Mutating a minibinder against a universal stress protein

The target was a nucleotide-binding universal stress protein of the UspA family, from Alphaproteobacteria: MIERIVVGTDGSGEAERAVIWAGELAANLDAELLVVHVFETDPARLPGGYAVLSEDELRRLREQAQRCLDGDWTACLKDASARFRTIRIEGNAAGALIDLAEREEADLLVAGSRGRGGFAELLLGSVGHQLVLHAKVPVTIVPSR

The starting design was a 63-residue minibinder: MSKVKISKELLELLIKINKSLIEKYDDGVGFFAYKGYKFKIFKDNEIEVRDKNGEEVELVIEE

Here is the predicted structure of the unmutated complex.
């Protein structure tokens, strides 16, 4: 039984298609949808890296990501009947999504793809590739077209 | 050829939930991953499974 679905988003077109599809699925199954954004702190911008962002700059970037997640990145869901909530977490994108899916007891992860290769092969971004390899729950890949 | 095992119940559920993707895209292929394997579902419900290296894998359906 699928009662909880996690879909990752970074605001890209492929992520939007995955969010739309996951919303339709969640509505059809009467499942809860978790729309998750992983805010990655660039290692080169951390203390000891190439550059350091100030606490004020990091705060502003986090707030902007939260506004996008609650607004434009989930606007496609506002007319849908799906029950959803947004979650922003920090860390390595694939690892954080996998860990969140475990903590939330999700039954399915949904991710977008970058397109199709020859012979119906999927082109995955780095996050999608890592989810396919390492997720402990099934992963549905939504093609880009 | 290596093998991946999946229960009949889980496989049927994953096919059902991915069916909209099969019907929506031009080549009629749905996709999901399970335990690191890539599953491709065709319009006739045939399934092709490949491992992380792209090598074809035998699907073993457990009752």
């Amino acid at each position: 039984m699928i009662e909880r679905i996690v879909v990752g988003t970074d605001g890209s077109g492929e992520a939007e298609r995955a969010v739309i599809w996951a919303g339709e699925l969640a509505a059809n199954l009467d499942a809860e949808l978790l729309v998750v954004h992983v805010f990655e702190t660039d290692p080169a911008r951390l203390p000891g890296g190439y550059a350091v962002l100030s606490e004020d700059e990091l705060r502003r970037l986090r707030e902007q990501a939260q506004r996008c997640l609650d607004g434009d990145w989930t606007a496609c869901l506002k007319d849908a009947s799906a029950r959803f909530r947004t979650i922003r977490i920090e860390g390595n994108a694939a690892g954080a999504l996998i860990d969140l899916a475990e903590r939330e007891e999700a039954d399915l992860l949904v991710a977008g793809s970058r397109g199709r290769g020859g012979f119906a092969e999927l082109l995955l971004g780095s996050v999608g590739h890592q989810l396919v390899l390492h997720a402990k729950v099934p992963v549905t890949i939504v093609p880009s077209r | 050829m290596s093998k991946v095992k999946i229960s009949k119940e889980l496989l049927e559920l994953l096919i059902k939930i991915n069916k909209s993707l099969i019907e929506k895209y031009d080549d009629g292929v749905g996709f999901f991953a399970y335990k690191g394997y890539k599953f491709k579902i065709f319009k006739d419900n045939e399934i092709e499974v490949r491992d992380k290296n792209g090598e074809e894998v035998e699907l073993v359906i457990e009752e």

The binder's first helix lay across target I2, W21 and L25, while its second strand paired with the target strand running from V139 to I141. Target R116, L122, V132 and P138 bordered the site. Every structure and outcome here was computed, and none was measured.

Trial 1. F39L changed a residue in the binder's third strand that had no stable contact with the target. The result was a predicted loss. L39 made no contact either, but binder K40 lost a hydrogen bond and packing shifted elsewhere, suggesting an indirect effect through the binder's fold.

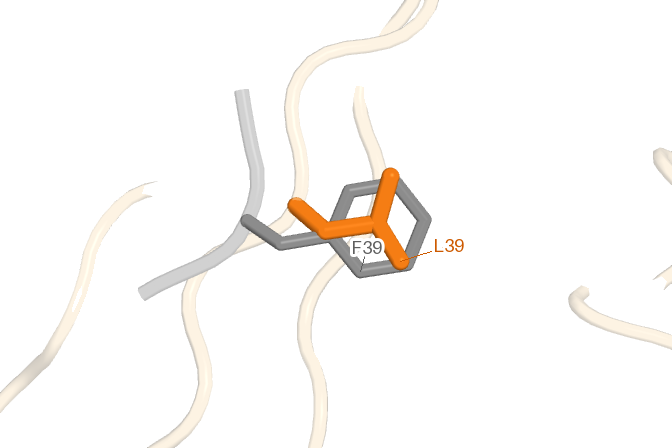
F39L, with no target residue near enough to draw; close-ups show old side chains in gray, new ones in orange and target residues in blue. The close-ups each come from a single predicted structure, whose polar contacts are dashed; only those that persist from model to model count as bonds in the text.

Trial 2. E46T replaced a fourth-strand glutamate that also lay clear of the target. Predicted binding was essentially unchanged. T46 stayed out of the interface, and the starting design was kept.

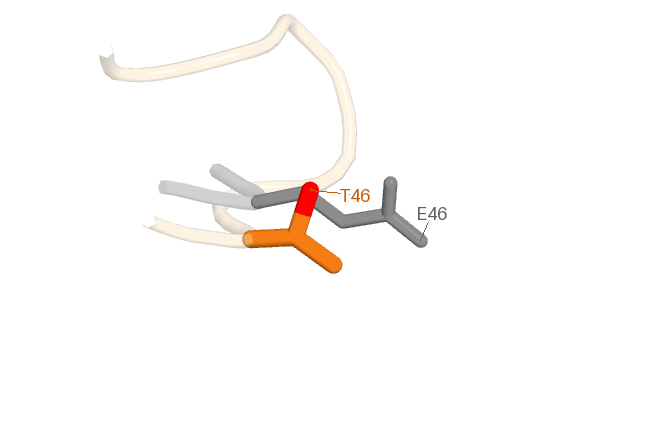
E46T, with no target residue close enough to show.

Trial 3. Y25F+F31Y+K38Q altered helix residue Y25, against target P143 and R145, and strand residues F31, against target R116 and L122, and K38, against target V132. A predicted gain made this the running best. F25 packed on target R116, I141 and P143, and Q38 on F119. Y31 kept its strand pairing, lay along target G117 to F119 and hydrogen-bonded to the G118 backbone. A closer fit to that loop may have helped, though no mutation was tested alone.

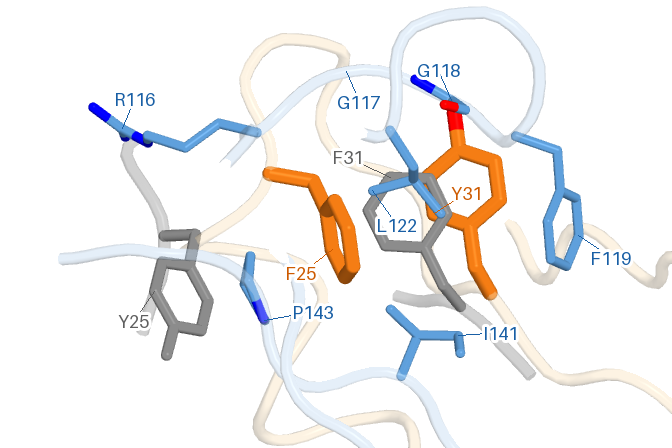
F31Y and Y25F beside target R116 to F119, I141 and P143.

Trial 4. Y34R+Q38R put arginines where the binder's strands had touched target P138 and F119, respectively. A large predicted loss followed. R34 still met target P138, and R38 moved to V132. Charged side chains probably suited these nonpolar partners poorly.

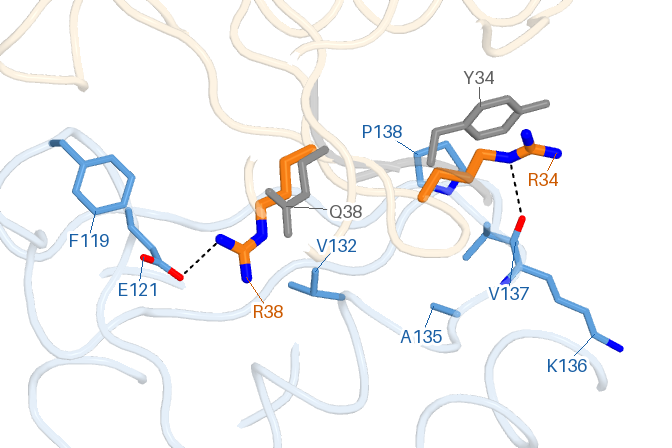
Y34R and Q38R near target F119, V132 and P138.

Trial 5. L13N+S20Y+L21E changed the helix, where L13 had packed on target I2, S20 had hydrogen-bonded to W21, and L21 had packed on W21 and V142. This brought a large predicted loss. N13 only grazed target M1, Y20 reached N28, and E21 retained only W21. Replacing leucines with polar residues on a hydrophobic face was the likely cost.

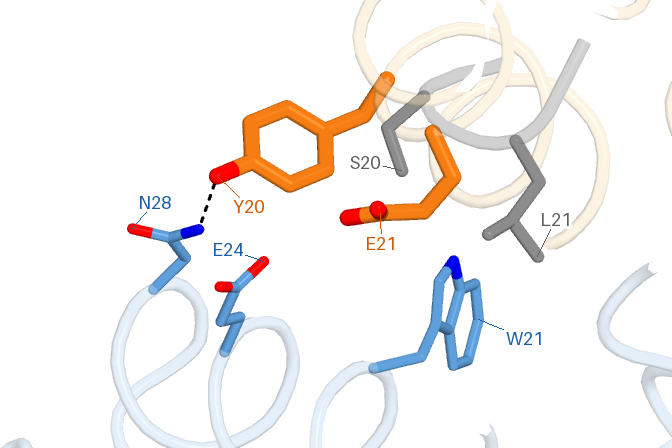
L21E and S20Y near target W21, E24 and N28, with the old binder laid onto the new pose.

Trial 6. N18Y+F25L+Y34M replaced binder N18, hydrogen-bonded to target T140, along with F25, on target R116, I141 and P143, and Y34, on target P138. The predicted loss was large. The variant could not be placed reliably, so its contacts offered no explanation.

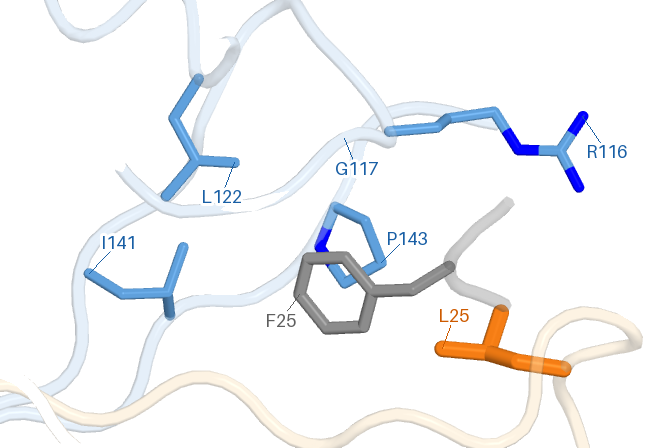
F25L near target R116, I141 and P143, with the variant laid onto the earlier pose.

Trial 7. F32R changed a second-strand residue that only brushed target F119, V139 and T140. Alone, it caused a large predicted loss and left the binding mode uncertain. A long, charged side chain may have been hard to accommodate beside the paired strands.

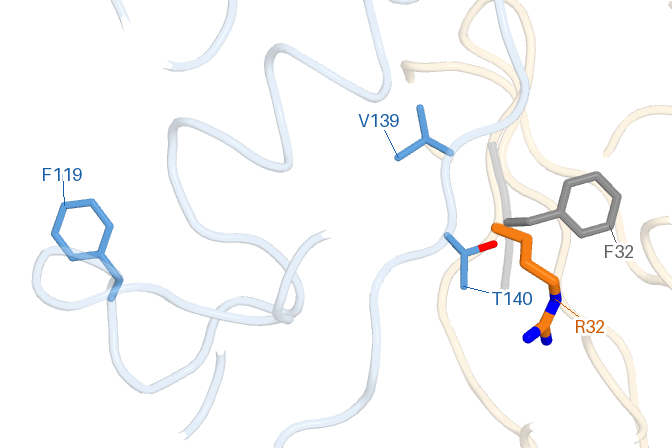
F32R beside target F119, V139 and T140.

Trial 8. L21R+Q38D introduced charges at binder L21, which packed on target W21 and V142, and Q38, which touched target F119. The outcome was a large predicted loss, with no dependable placement. Both charges tried at position 21 had now accompanied losses, consistent with a hydrophobic preference, although neither was isolated.

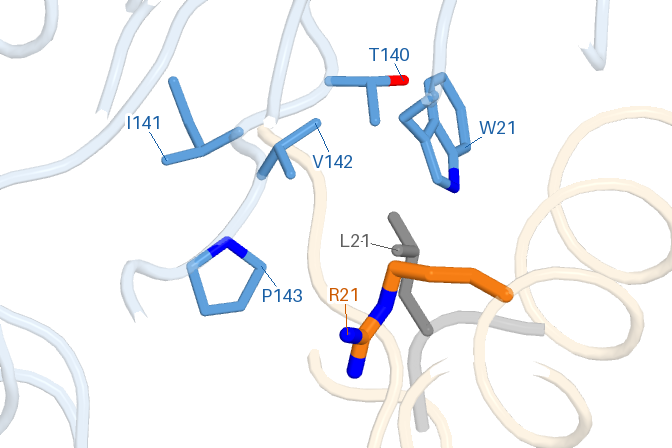
L21R near target W21, T140, V142 and P143.

Trial 9. S20E+K24F replaced the helix serine bonded to target W21 and a lysine that skimmed target P143. The pair gave a predicted gain and became the running best. F24 packed on target P143, whereas E20 scarcely reached W21. An aromatic ring against proline was a plausible reason, but the mutations were not separated.

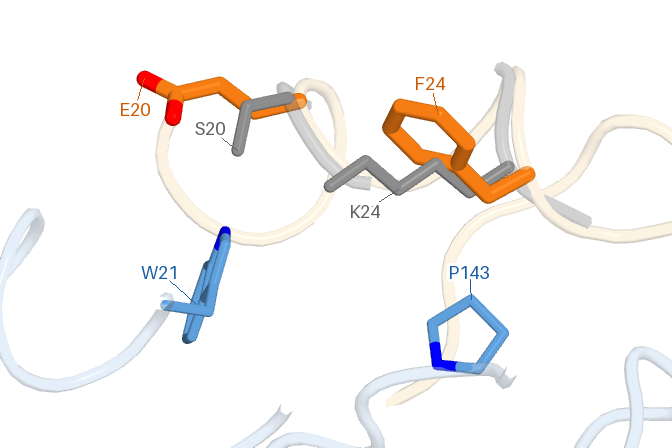
K24F and S20E with target W21 and P143.

Trial 10. L14W+F24E+Q38L changed binder residues resting on target P138, P143 and F119, respectively. The binder shifted, with a large predicted loss. W14 hydrogen-bonded to target T140, but E24 and L38 made only glancing contact, with R145 and A120. Lost ring packing or the bulk of tryptophan could have been responsible.

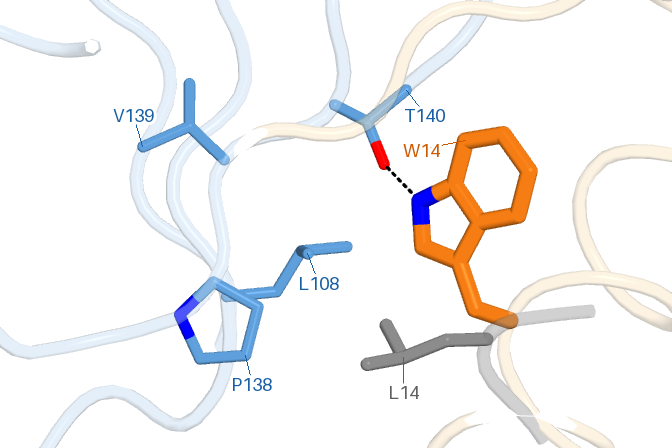
L14W near target L108 and P138 to T140.

Trial 11. F32H returned to the strand residue lying loosely against target F119, V139 and T140. It produced a predicted gain and became the running best. H32 both packed on and hydrogen-bonded to target T140, suggesting that a compact polar ring suited the threonine hydroxyl. The pose shifted too: binder I17 picked up target I2, L108 and T140, while binder L10 and L14 left P138.

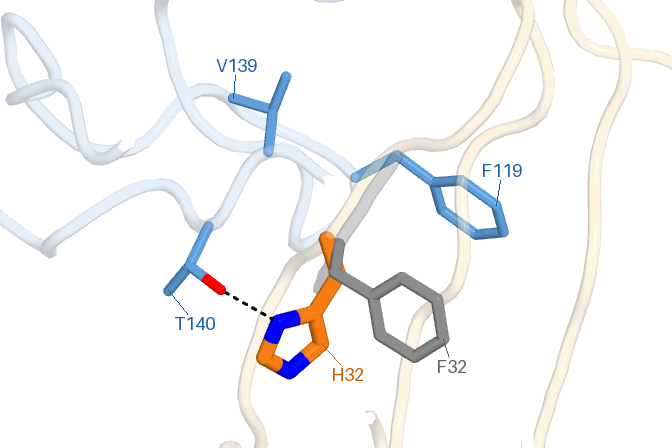
F32H beside target F119, V139 and T140.

Trial 12. E20R+F25M altered the helix in this new pose, where E20 touched target W21 and L25 and hydrogen-bonded to N28, and F25 packed on target R17, W21, V142 and P143. The prediction hardly moved, and the running best stood. R20 kept the same partners, packing on N28, while M25 retained only P143. Binder F24 gained target R17, perhaps compensating.

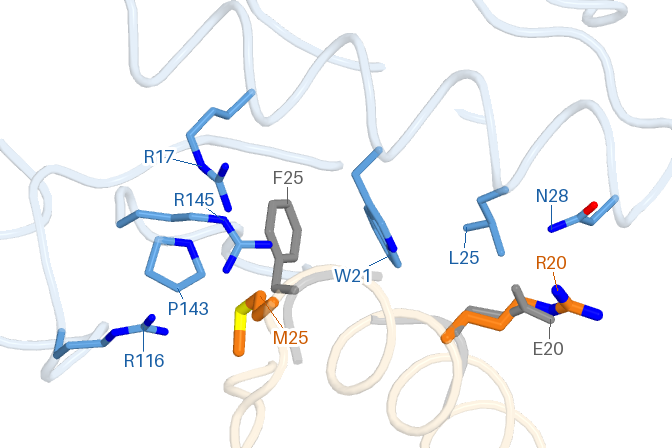
F25M and E20R near target R17, W21, L25, N28 and P143.

Trial 13. Y34F removed the hydroxyl from a strand tyrosine lying on target V137 and P138. There was no real predicted change, and it was not kept. F34 held the same contacts, so the ring apparently sufficed.

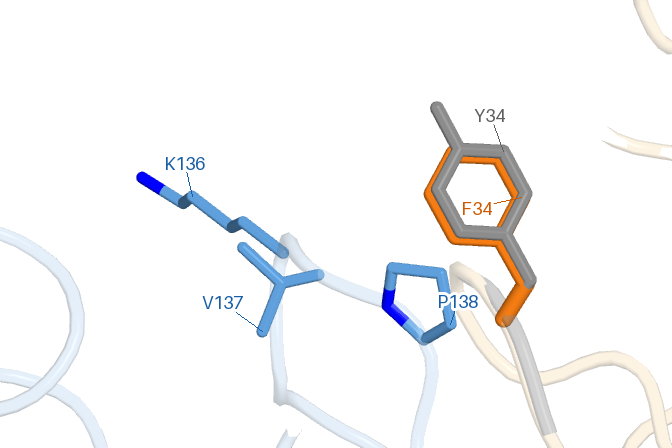
Y34F against target K136, V137 and P138.

Trial 14. H32W+A33M enlarged binder H32, bonded to target T140, and A33, which packed on target V132 and paired with V139. A large predicted loss resulted. W32 spread over target L108, P138 and T140 without the histidine's hydrogen bond, and M33 added F119 and I141. The extra bulk seemingly displaced the binder, whose I17 lost target W21, L108 and T140.

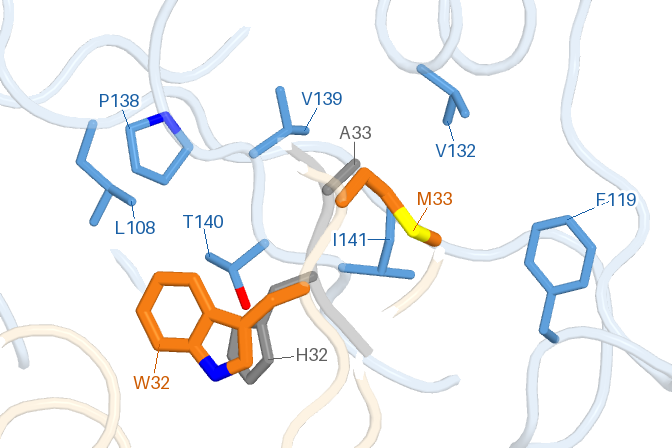
A33M and H32W among target L108, F119, V132 and P138 to I141.

Trial 15. H32Y swapped only the histidine bonded to target T140. The predicted loss was large. Y32 packed on T140 without hydrogen-bonding, and binder I17 and L21 both lost touch with it. Histidine's size and bonding geometry seemed to matter more than simply having a polar ring.

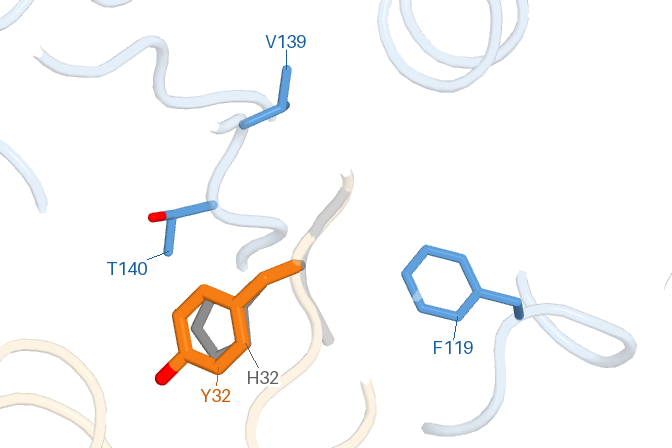
H32Y beside target F119, V139 and T140.

Trial 16. E20Q neutralized the helix glutamate contacting target W21, L25 and N28. Predicted binding stayed level, so E20 remained. Q20 kept the L25 packing and the N28 hydrogen bond, suggesting that the charge was dispensable.

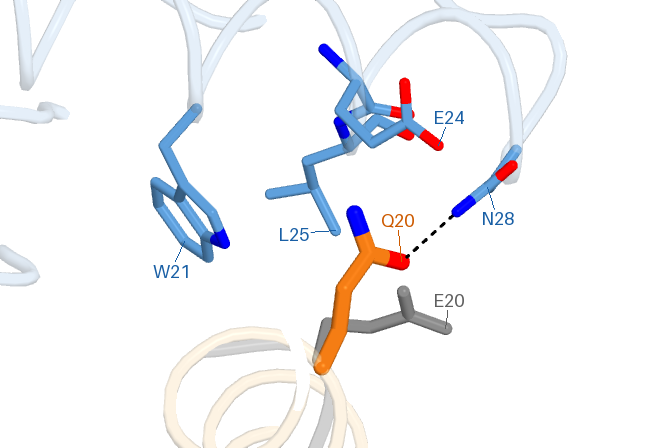
E20Q near target W21, E24, L25 and N28.

Trial 17. F25S removed the helix ring covering target R17, W21, V142 and P143. The variant came out about even in the prediction and was not adopted. S25 touched only P143, but binder F24 took up target R17 and V142, apparently covering for its neighbour.

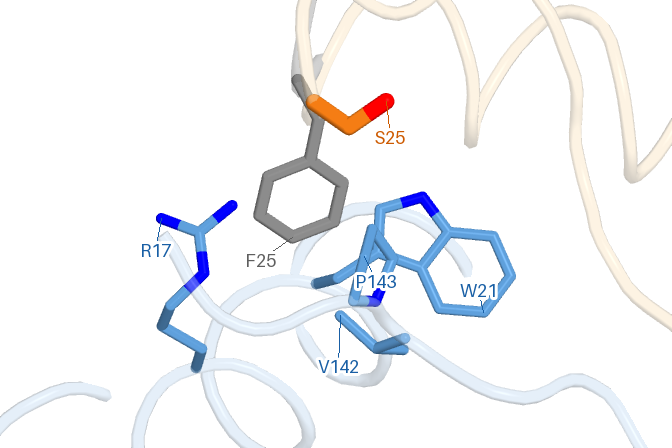
F25S with target R17, W21, V142 and P143.

Trial 18. A33N replaced the strand alanine that packed on target V132 and paired with V139. This was a predicted loss. N33 kept both contacts, but binder Y31 lost target L122 and binder Y34 lost V137. A larger, polar group against valine probably disturbed the strand's seating.

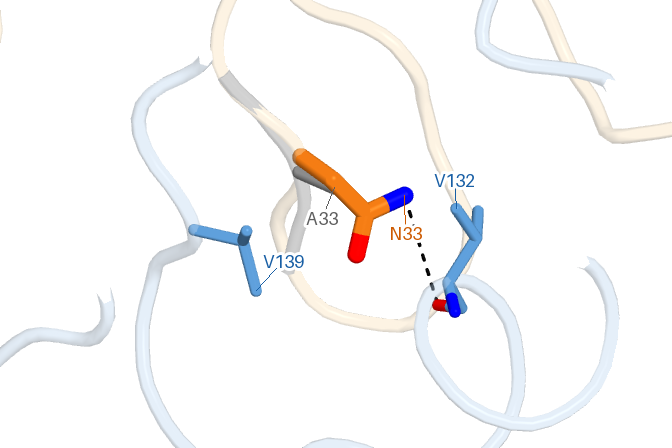
A33N beside target V132 and V139.

Trial 19. L13W enlarged a helix residue resting on target I2. Predicted binding was little changed, and the running best stayed. W13 also reached target M1, while binder G36 lost its backbone bond to V132, so the effects may have cancelled.

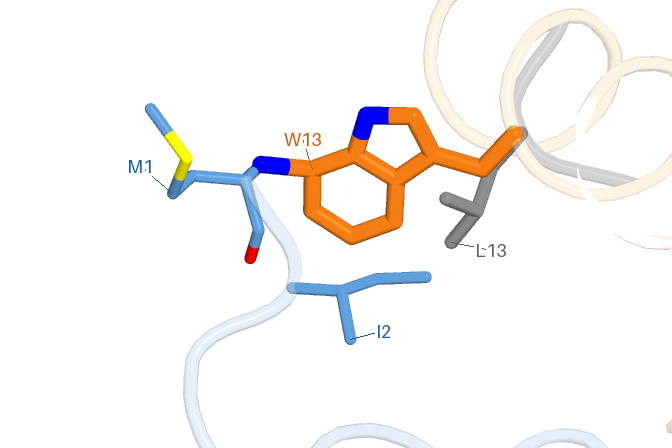
L13W with target M1 and I2.

The best design came from trial 11 and carried S20E+K24F+Y25F+F31Y+F32H+K38Q, a large predicted gain over the start with a confidently modelled interface: MSKVKISKELLELLIKINKELIEFFDDGVGYHAYKGYQFKIFKDNEIEVRDKNGEEVELVIEE

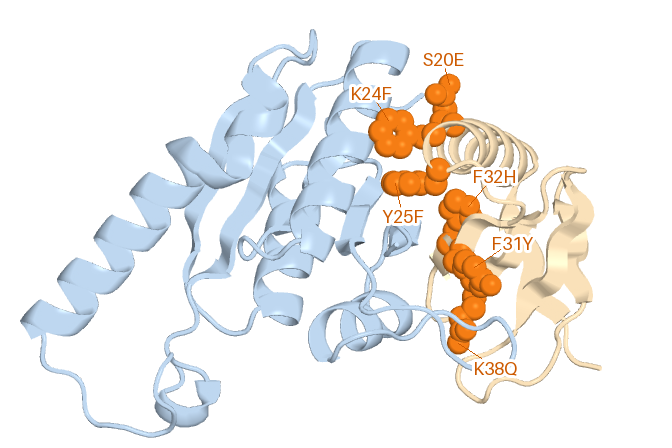
The final complex, with the target pale blue, the binder pale orange and the side chains that differ from the start as orange spheres.

The predictions favored a binder that paired backbones with target V139 and I141 through positions 33 and 31. Along that strand, the clearest preference was for histidine at 32, hydrogen-bonded to target T140. Small alanine suited 33 against target V132, and either tyrosine or phenylalanine served at 34 against V137 and P138. Binder Y31 and D27 held the target loop, the latter through a salt bridge to R116.

On the helix, the predictions favored hydrophobic residues at binder 13, 17, 21 and 24, covering target I2, I20, W21 and L108, though much of that evidence came from combined mutations. Positions 20 and 25 were tolerant in the final pose. The changes to avoid were arginine or bulkier rings at 32, larger residues at 33, leucine in place of F39 and, less certainly, charges at 21, 24 or 34.